User: The target is bacterial ribosome hibernation promoting factor: MQINLSGHHVELTDAIRNIANEKFQKIASHYPHLDSVDVYLTVEKHEQKVEATTQYRGATLAVQSSKTDLYAAIGDSVRKLESALSHRKGITKANLHEKPILEQPEEAIEEEPEYKGA

The starting design is a 92-residue minibinder: GKLIKELIDLIIDLIYLIINLINQTISLIDDEIEIKKLEKKMKKGGKEELKKEKESIERESRLLKAYMKENIERAIKVIKKIFKVIKKILSQ

A model of the two together, with the target as the first chain:
Amino acid sequence: MQINLSGHHVELTDAIRNIANEKFQKIASHYPHLDSVDVYLTVEKHEQKVEATTQYRGATLAVQSSKTDLYAAIGDSVRKLESALSHRKGITKANLHEKPILEQPEEAIEEEPEYKGA
Amino acid sequence: GKLIKELIDLIIDLIYLIINLINQTISLIDDEIEIKKLEKKMKKGGKEELKKEKESIERESRLLKAYMKENIERAIKVIKKIFKVIKKILSQ
């Protein structure tokens, strides 16, 4: 599985690249059919944003996390992407109803409770 | 005004770096606790899968330490900028 890292307003150091590669590669052990994951890191003064996008079973899955710590944002994005992959996997078992697929794979309902954190 | 605003912004930046370093230290402690739990479980059996999980956490811990070193260097740079700005203010 290939992990494509891009930085916006930030130079990606070896430490960040290695952390992101290590954490996102764990997904490959449960989802071996994924070709690649695109990861975008945006660094503001007090907001570290990580966006992760992949293609799975005919759908585009996209998740995002914003934390004050980039390490924490990377970890949270991996957890959210695994949740989206799991949800899409369950939909595919009953795929008679998924023909028009939207690219909002992270359950927007789960994001709206503001302090789920976990 | 302009120098005082710059000083306040730098102090805020330093506070966030310190908070992030504290949280990263807590993550390292959590990693060490989990490693010790896995070592105890490996004495009971299932060693191959538990060993792979332990090695994964050890790799992540090493990577986090390298990232923390970069953040400490950033904090030192911010501290140096703070002293520069203070000198400019005092020389007015």
């Amino acid at each position: 599985m290939q992990i494509n890292l891009s930085g916006h307003h930030v130079e990606l150091t070896d430490a960040i690249r290695n952390i992101a590669n290590e954490k996102f590669q764990k997904i490959a052990s449960h989802y071996p059919h994924l070709d690649s994951v695109d990861v975008y890191l945006t660094v503001e003064k007090h907001e570290q944003k990580v966006e992760a996008t992949t293609q799975y079973r005919g759908a585009t899955l996209a998740v995002q996390s914003s934390k004050t710590d980039l390490y924490a944002a990377i970890g949270d994005s991996v957890r959210k992407l695994e949740s989206a992959l799991s949800h899409r996997k369950g939909i595919t078992k009953a795929n008679l109803h998924e023909k028009p697929i939207l690219e909002q794979p992270e359950e927007a309902i789960e994001e709206e409770p503001e302090y789920k954190g976990a | 005004g302009k120098l005082i605003k710059e000083l306040i912004d730098l102090i805020i930046d330093l506070i966030y770096l310190i908070i992030n370093l504290i949280n990263q230290t807590i993550s390292l402690i959590d990693d060490e606790i989990e490693i010790k739990k896995l070592e105890k479980k490996m004495k009971k059996g299932g060693k191959e899968e538990l060993k792979k999980e332990k090695e994964s956490i050890e790799r992540e811990s090493r990577l986090l330490k390298a990232y923390m070193k970069e953040n400490i260097e950033r904090a030192i740079k911010v501290i140096k900028k703070i002293f520069k700005v203070i000198k400019k203010i005092l020389s007015q």

Where do they meet?

Advisor: Binder helix 1 lies against target loop residues H46, T68 and D69. Helix 2 covers a hydrophobic patch formed by target I16, I19 and Y71, bordered by T13, N18, E22, K23 and K26. Every structure here is modelled, and every effect on binding reflects a computed score rather than a measurement. Each binder mutant is made from, and compared with, the best design so far, the incumbent.

User: What does E70A do?

Advisor: Binder E70, on helix 2, rests against target T13 and hydrogen-bonds to it. The mutant scores below the incumbent. Alanine makes no lasting contact, which suggests that the acidic side chain is useful at this edge.

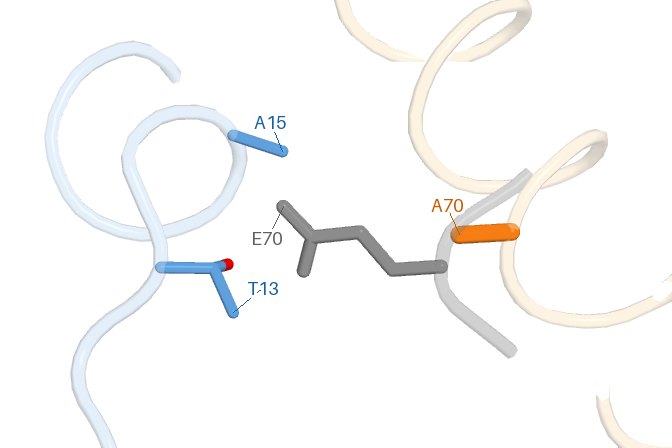
E70A is shown near target T13 and A15, with the old side chain gray, the new one orange and target residues blue. Dashes in these pictures mark polar contacts in a single prediction; a bond that most other predictions lack is treated as absent in the text.

User: And E60Q?

Advisor: Binder E60 forms salt bridges with target K23 and K26 while pressing against the like-charged E22. E60Q scores below the incumbent. Glutamine still touches target E22 and hydrogen-bonds to K23, but the salt bridges are gone. Attraction to the lysines probably outweighs repulsion from the glutamate.

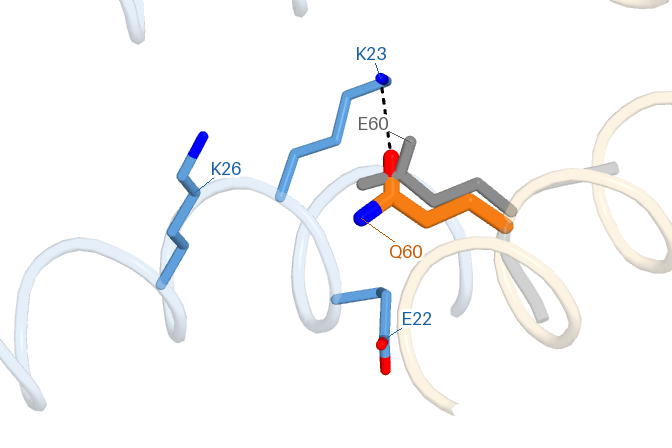
E60Q is shown with target E22, K23 and K26.

User: What about E70K?

Advisor: This reverses the charge of the glutamate that bonds to target T13. It scores far below the incumbent, and no reliable bound arrangement emerges. A positive charge may be less welcome here than none, though there are no contacts to show why.

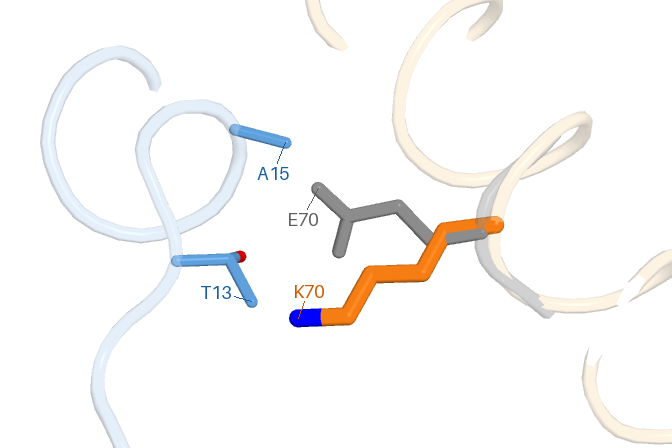
E70K is overlaid on the incumbent's pose beside target T13 and A15.

User: How does L64F fare?

Advisor: Binder L64, on helix 2, nestles against target Y71. With phenylalanine, the design scores far below the incumbent and cannot be placed with confidence. Both side chains are hydrophobic, so the larger, rigid ring is the likely problem.

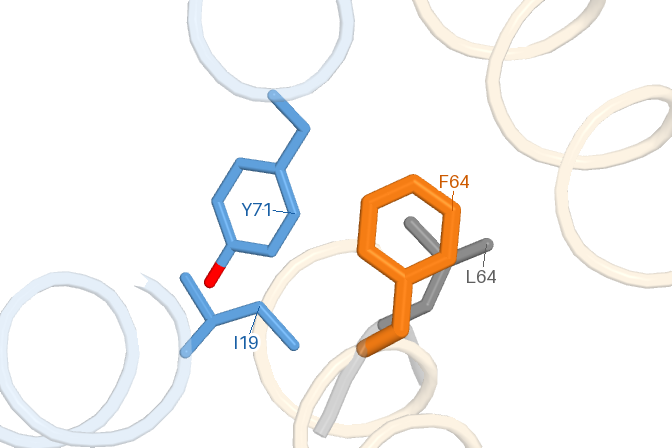
L64F appears with target I19 and Y71.

User: What happens with E60P?

Advisor: Proline replaces the glutamate paired with target K23 and K26, and the mutant scores below the incumbent. P60 touches target E22 and K23 without salt bridges. Helix 1 contacts also shift: binder N23 bonds to target T68, and binder S27 and D31 reach target Y71, while binder Y16 and N20 lose some of their hold on the target's T68–D69 loop. Lost charge and proline's tendency to distort helices could both contribute.

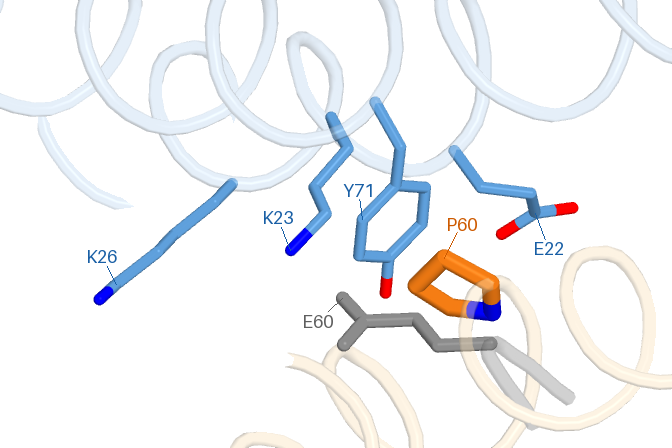
E60P is drawn with target E22, K23, K26 and Y71.

User: And Y67W?

Advisor: Binder Y67 sits among target I16, I19 and Y71. Tryptophan there scores far below the incumbent, leaving no dependable model of the complex. Its double ring may not fit the space that tyrosine occupies.

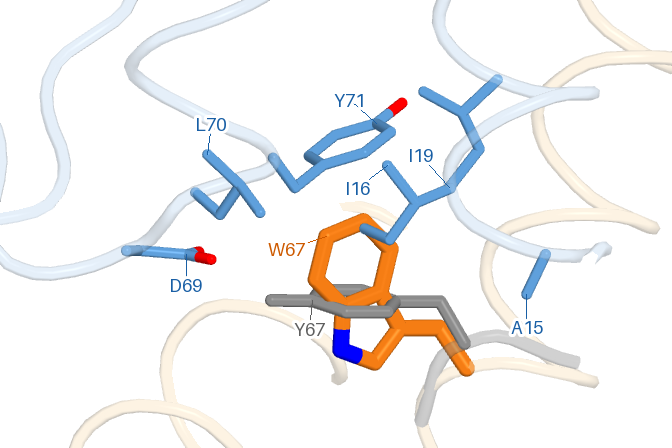
Y67W is overlaid on the incumbent's pose among target A15, I16, I19, D69, L70 and Y71.

User: What does S27Q do?

Advisor: Binder S27, on helix 1, has no consistent contact with the target. The mutant scores above the incumbent and takes its place. Glutamine just grazes target Y71, so its longer reach may help, although so light a contact is only a partial explanation.

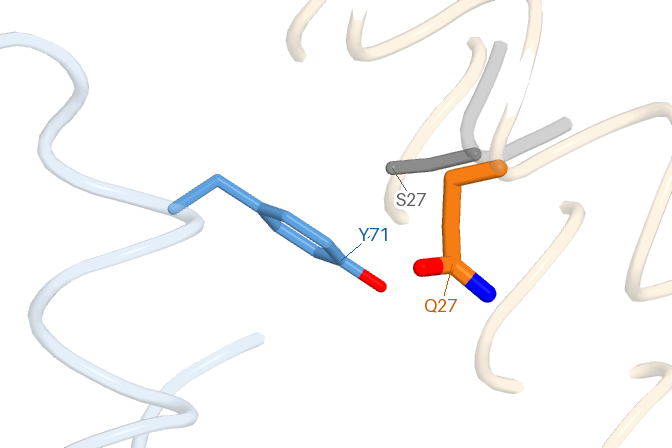
S27Q is shown beside target Y71.

User: What about E73Q?

Advisor: Binder E73, on helix 2, has no regular partner on the target. The mutant scores about level with the incumbent and is not kept. Glutamine also stays unengaged, and a new salt bridge between binder D9 and target K45 brings no evident benefit.

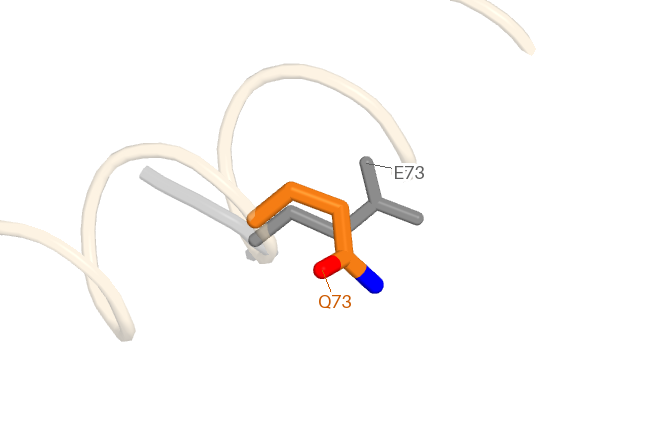
E73Q is shown with no target residue close enough to draw.

User: And L17I?

Advisor: Binder L17, on helix 1, does not steadily touch the target. The score is essentially unchanged, so leucine stays. Isoleucine finds no partner either. Binder D13 loses a salt bridge with target K45, hinting that this pairing matters little.

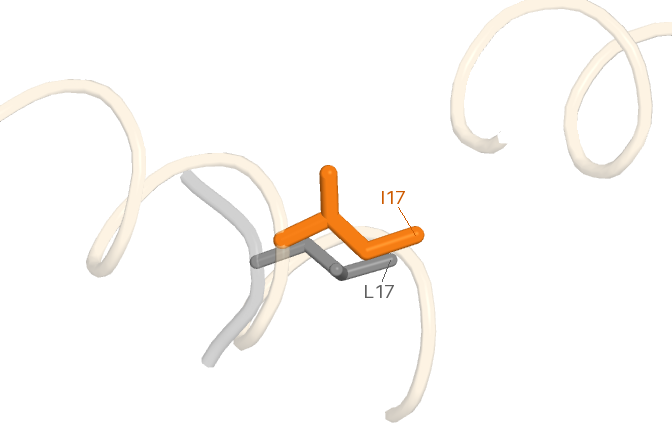
L17I appears with no target residue in drawing range.

User: How does Y67V fare?

Advisor: In the incumbent, binder Y67 lies against target I16, I19 and Y71 and also hydrogen-bonds to D69. The valine mutant scores far below it, with no trustworthy placement. A short, branched side chain probably cannot span the patch, and it has no hydroxyl for the bond.

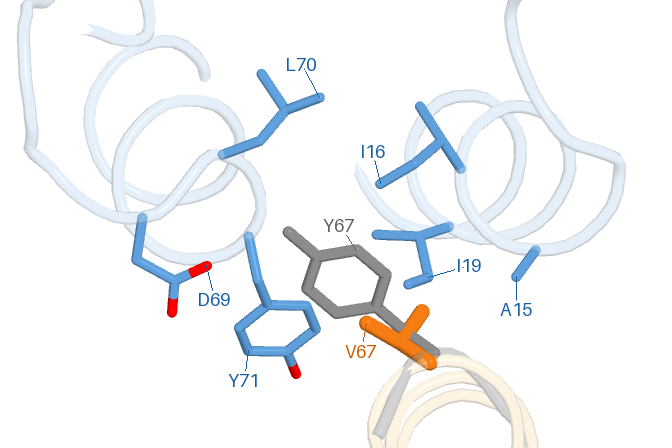
Y67V is overlaid on the incumbent's pose among target A15, I16, I19, D69, L70 and Y71.

User: What happens with L63K?

Advisor: Binder L63 leans on target N18, I19 and E22. This mutant scores far below the incumbent, and its position on the target is uncertain. A long, charged side chain may be hard to accommodate beside the hydrophobic patch.

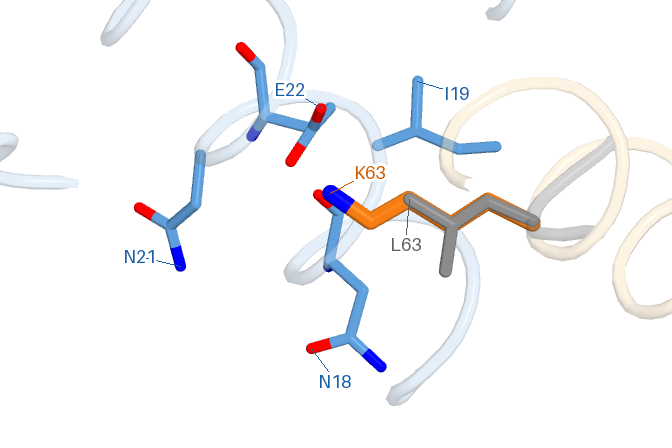
L63K is overlaid on the incumbent's pose near target N18, I19, N21 and E22.

User: And S56N?

Advisor: Binder S56, on helix 2, hydrogen-bonds to target K26. The mutant roughly ties with the incumbent, which stays. Asparagine only brushes target E22, while binder E70 gains contact with target A15 and binder D13 loses its bridge to target K45. These changes may be minor or may cancel.

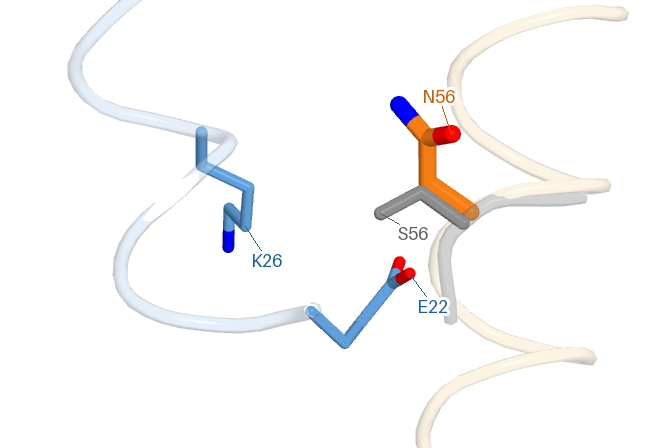
S56N is drawn with target E22 and K26.

User: What does Q24N do?

Advisor: Binder Q24, on helix 1, hydrogen-bonds to target D69. Q24N scores above the incumbent and is carried forward alongside S27Q. Asparagine preserves the bond, and binder Y67 now also rests against target D69 and bonds to the backbone of target Y71. The shorter amide may let the tyrosine settle more closely, so a mutation on one helix could help the other.

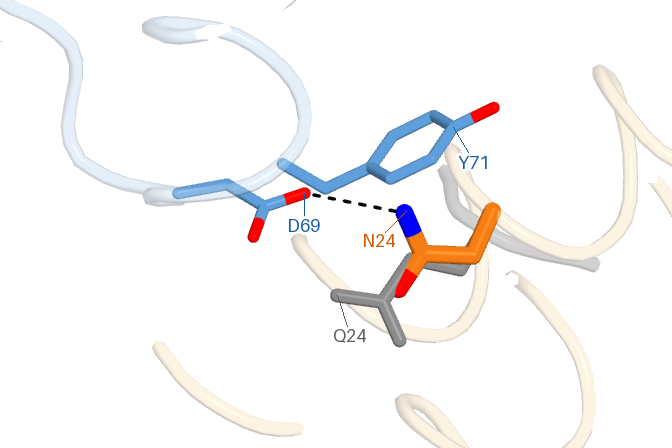
Q24N is shown with target D69 and Y71.

User: What about K37E?

Advisor: Binder K37, on helix 1, makes no sustained target contact. Reversing its charge leaves the score about the same, and the mutation is dropped. Glutamate is equally unengaged, which probably explains the tolerance.

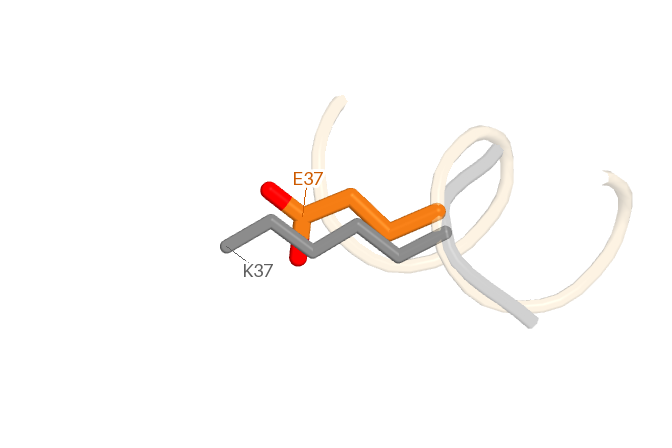
K37E is shown with no target residue near enough to include.

User: And R59K?

Advisor: Binder R59 lies along target E22 and forms a salt bridge with it. The mutant scores on a par with the incumbent, so arginine remains. Lysine reproduces both interactions, suggesting that either long, positive side chain serves.

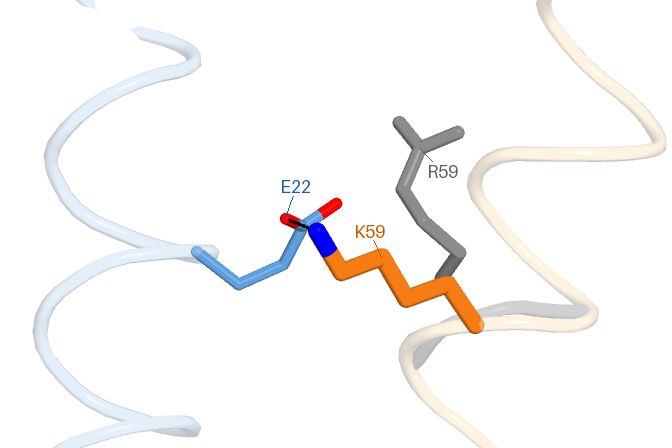
R59K appears beside target E22.

User: How does D9N fare?

Advisor: Binder D9, on helix 1, only skims target K45. The score hardly moves, and the incumbent stands. Asparagine makes the same faint contact, so the negative charge seems dispensable.

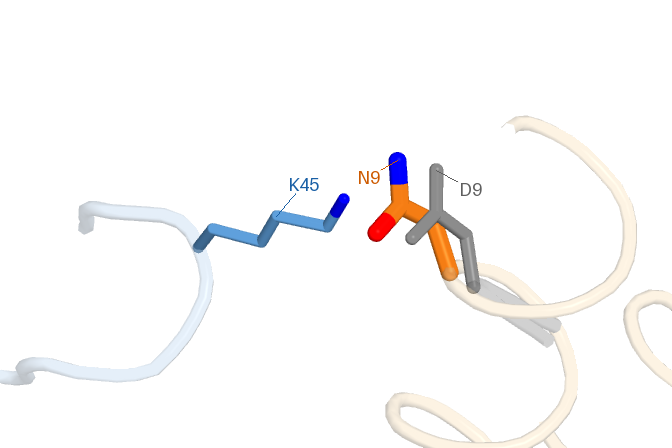
D9N is drawn beside target K45.

User: What about L63N together with E70D?

Advisor: Binder L63 contacts target N18, I19 and E22, while binder E70 bonds to target T13. The double mutant scores above the incumbent and replaces it. N63 retains only target N18, and D70 lightly touches target T13 and A15. Binder Q27 now sits against target Y71, but binder E60 loses its bridge to target K23, and binder Y67 loses its packing against target D69 while keeping the hydrogen bond. The contacts do not readily explain the gain, and neither mutation can be credited alone.

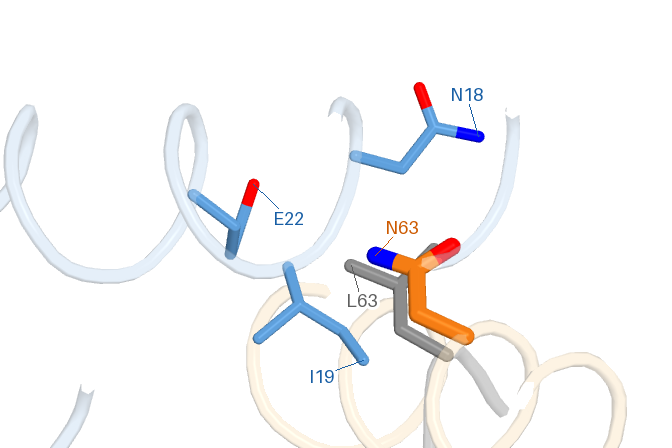
L63N is shown with target N18, I19 and E22.

User: And D13E together with Y67F?

Advisor: Binder D13 hydrogen-bonds to target H46. Binder Y67 covers the hydrophobic patch and bonds to target D69 and the backbone of L70 and Y71. This pair scores far below the incumbent. E13 barely reaches target H46, while F67 contacts target I16, I19, L70 and Y71 without hydrogen bonds. Binder Q27 also loses its packing against target Y71, and binder S56 a bond to target E22. The missing tyrosine hydroxyl is a plausible cause, but D13E may share responsibility.

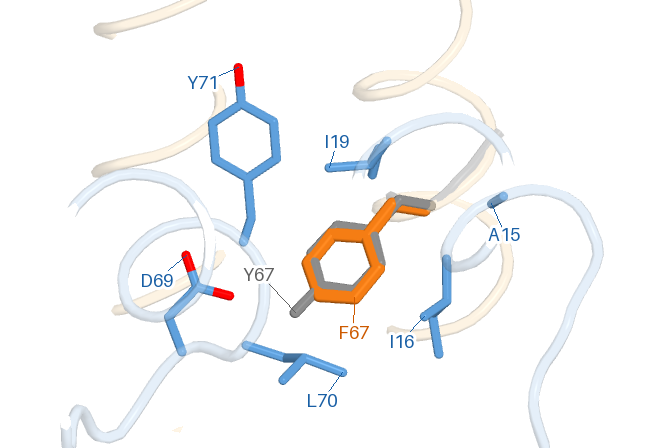
Y67F appears among target A15, I16, I19, D69, L70 and Y71.

User: What about D9K together with N63D?

Advisor: Binder D9 grazes target K45 and H46, and binder N63 rests on target N18. The combination scores below the incumbent. K9 brings positive charge near target K45, D63 touches target N18 and I19, and binder Y67 regains packing against target D69. Repulsion between lysines or a charge beside the hydrophobic patch could be responsible, and this mutant cannot separate them.

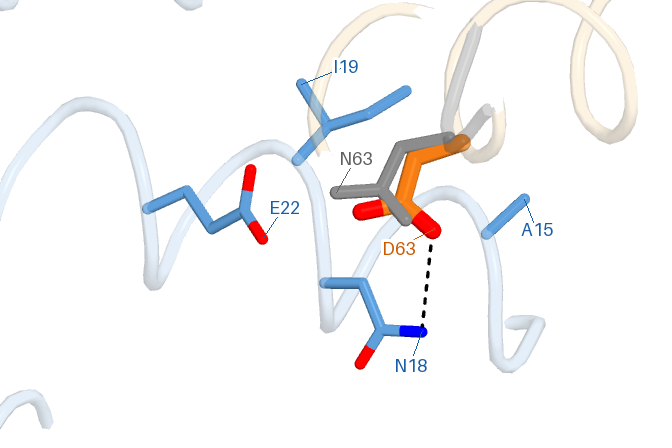
N63D is drawn with target A15, N18, I19 and E22.

User: Which design is best overall?

Advisor: The one carrying Q24N, S27Q, L63N and E70D scores far above the start, with a confidently predicted interface: GKLIKELIDLIIDLIYLIINLINNTIQLIDDEIEIKKLEKKMKKGGKEELKKEKESIERESRNLKAYMKDNIERAIKVIKKIFKVIKKILSQ

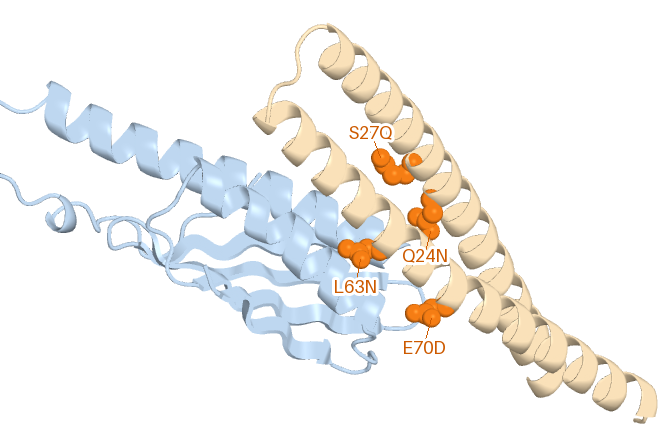
The whole final complex is shown with the target pale blue, the binder pale orange and side chains that differ from the start as orange spheres.

User: What does this target want from a binder?

Advisor: The predictions favor tyrosine at binder position 67, with its ring on target I16, I19 and Y71 and its hydroxyl bonding to target D69 and nearby backbone. Beside it, leucine at 64 suits target Y71.

Polar contacts surround this core. On helix 1, binder I12, D13 and Y16 meet target H46, and binder N20 bonds to target T68, though none is mutated alone. A short amide at 24 is favored for target D69, and a longer one at 27 for target Y71. On helix 2, the predictions favor glutamate at 60 facing target K26, and accept arginine or lysine at 59 facing target E22. Asparagine at 63 and aspartate at 70 are favored as a pair.

The predictions argue against tryptophan or valine at 67, phenylalanine at 64, lysine at 63 or 70, and removing the charge at 60. Y67F with D13E, and D9K with N63D, are disfavored as combinations. The mutations at binder positions 17, 37 and 73, which lack steady target contacts, make little difference to predicted binding.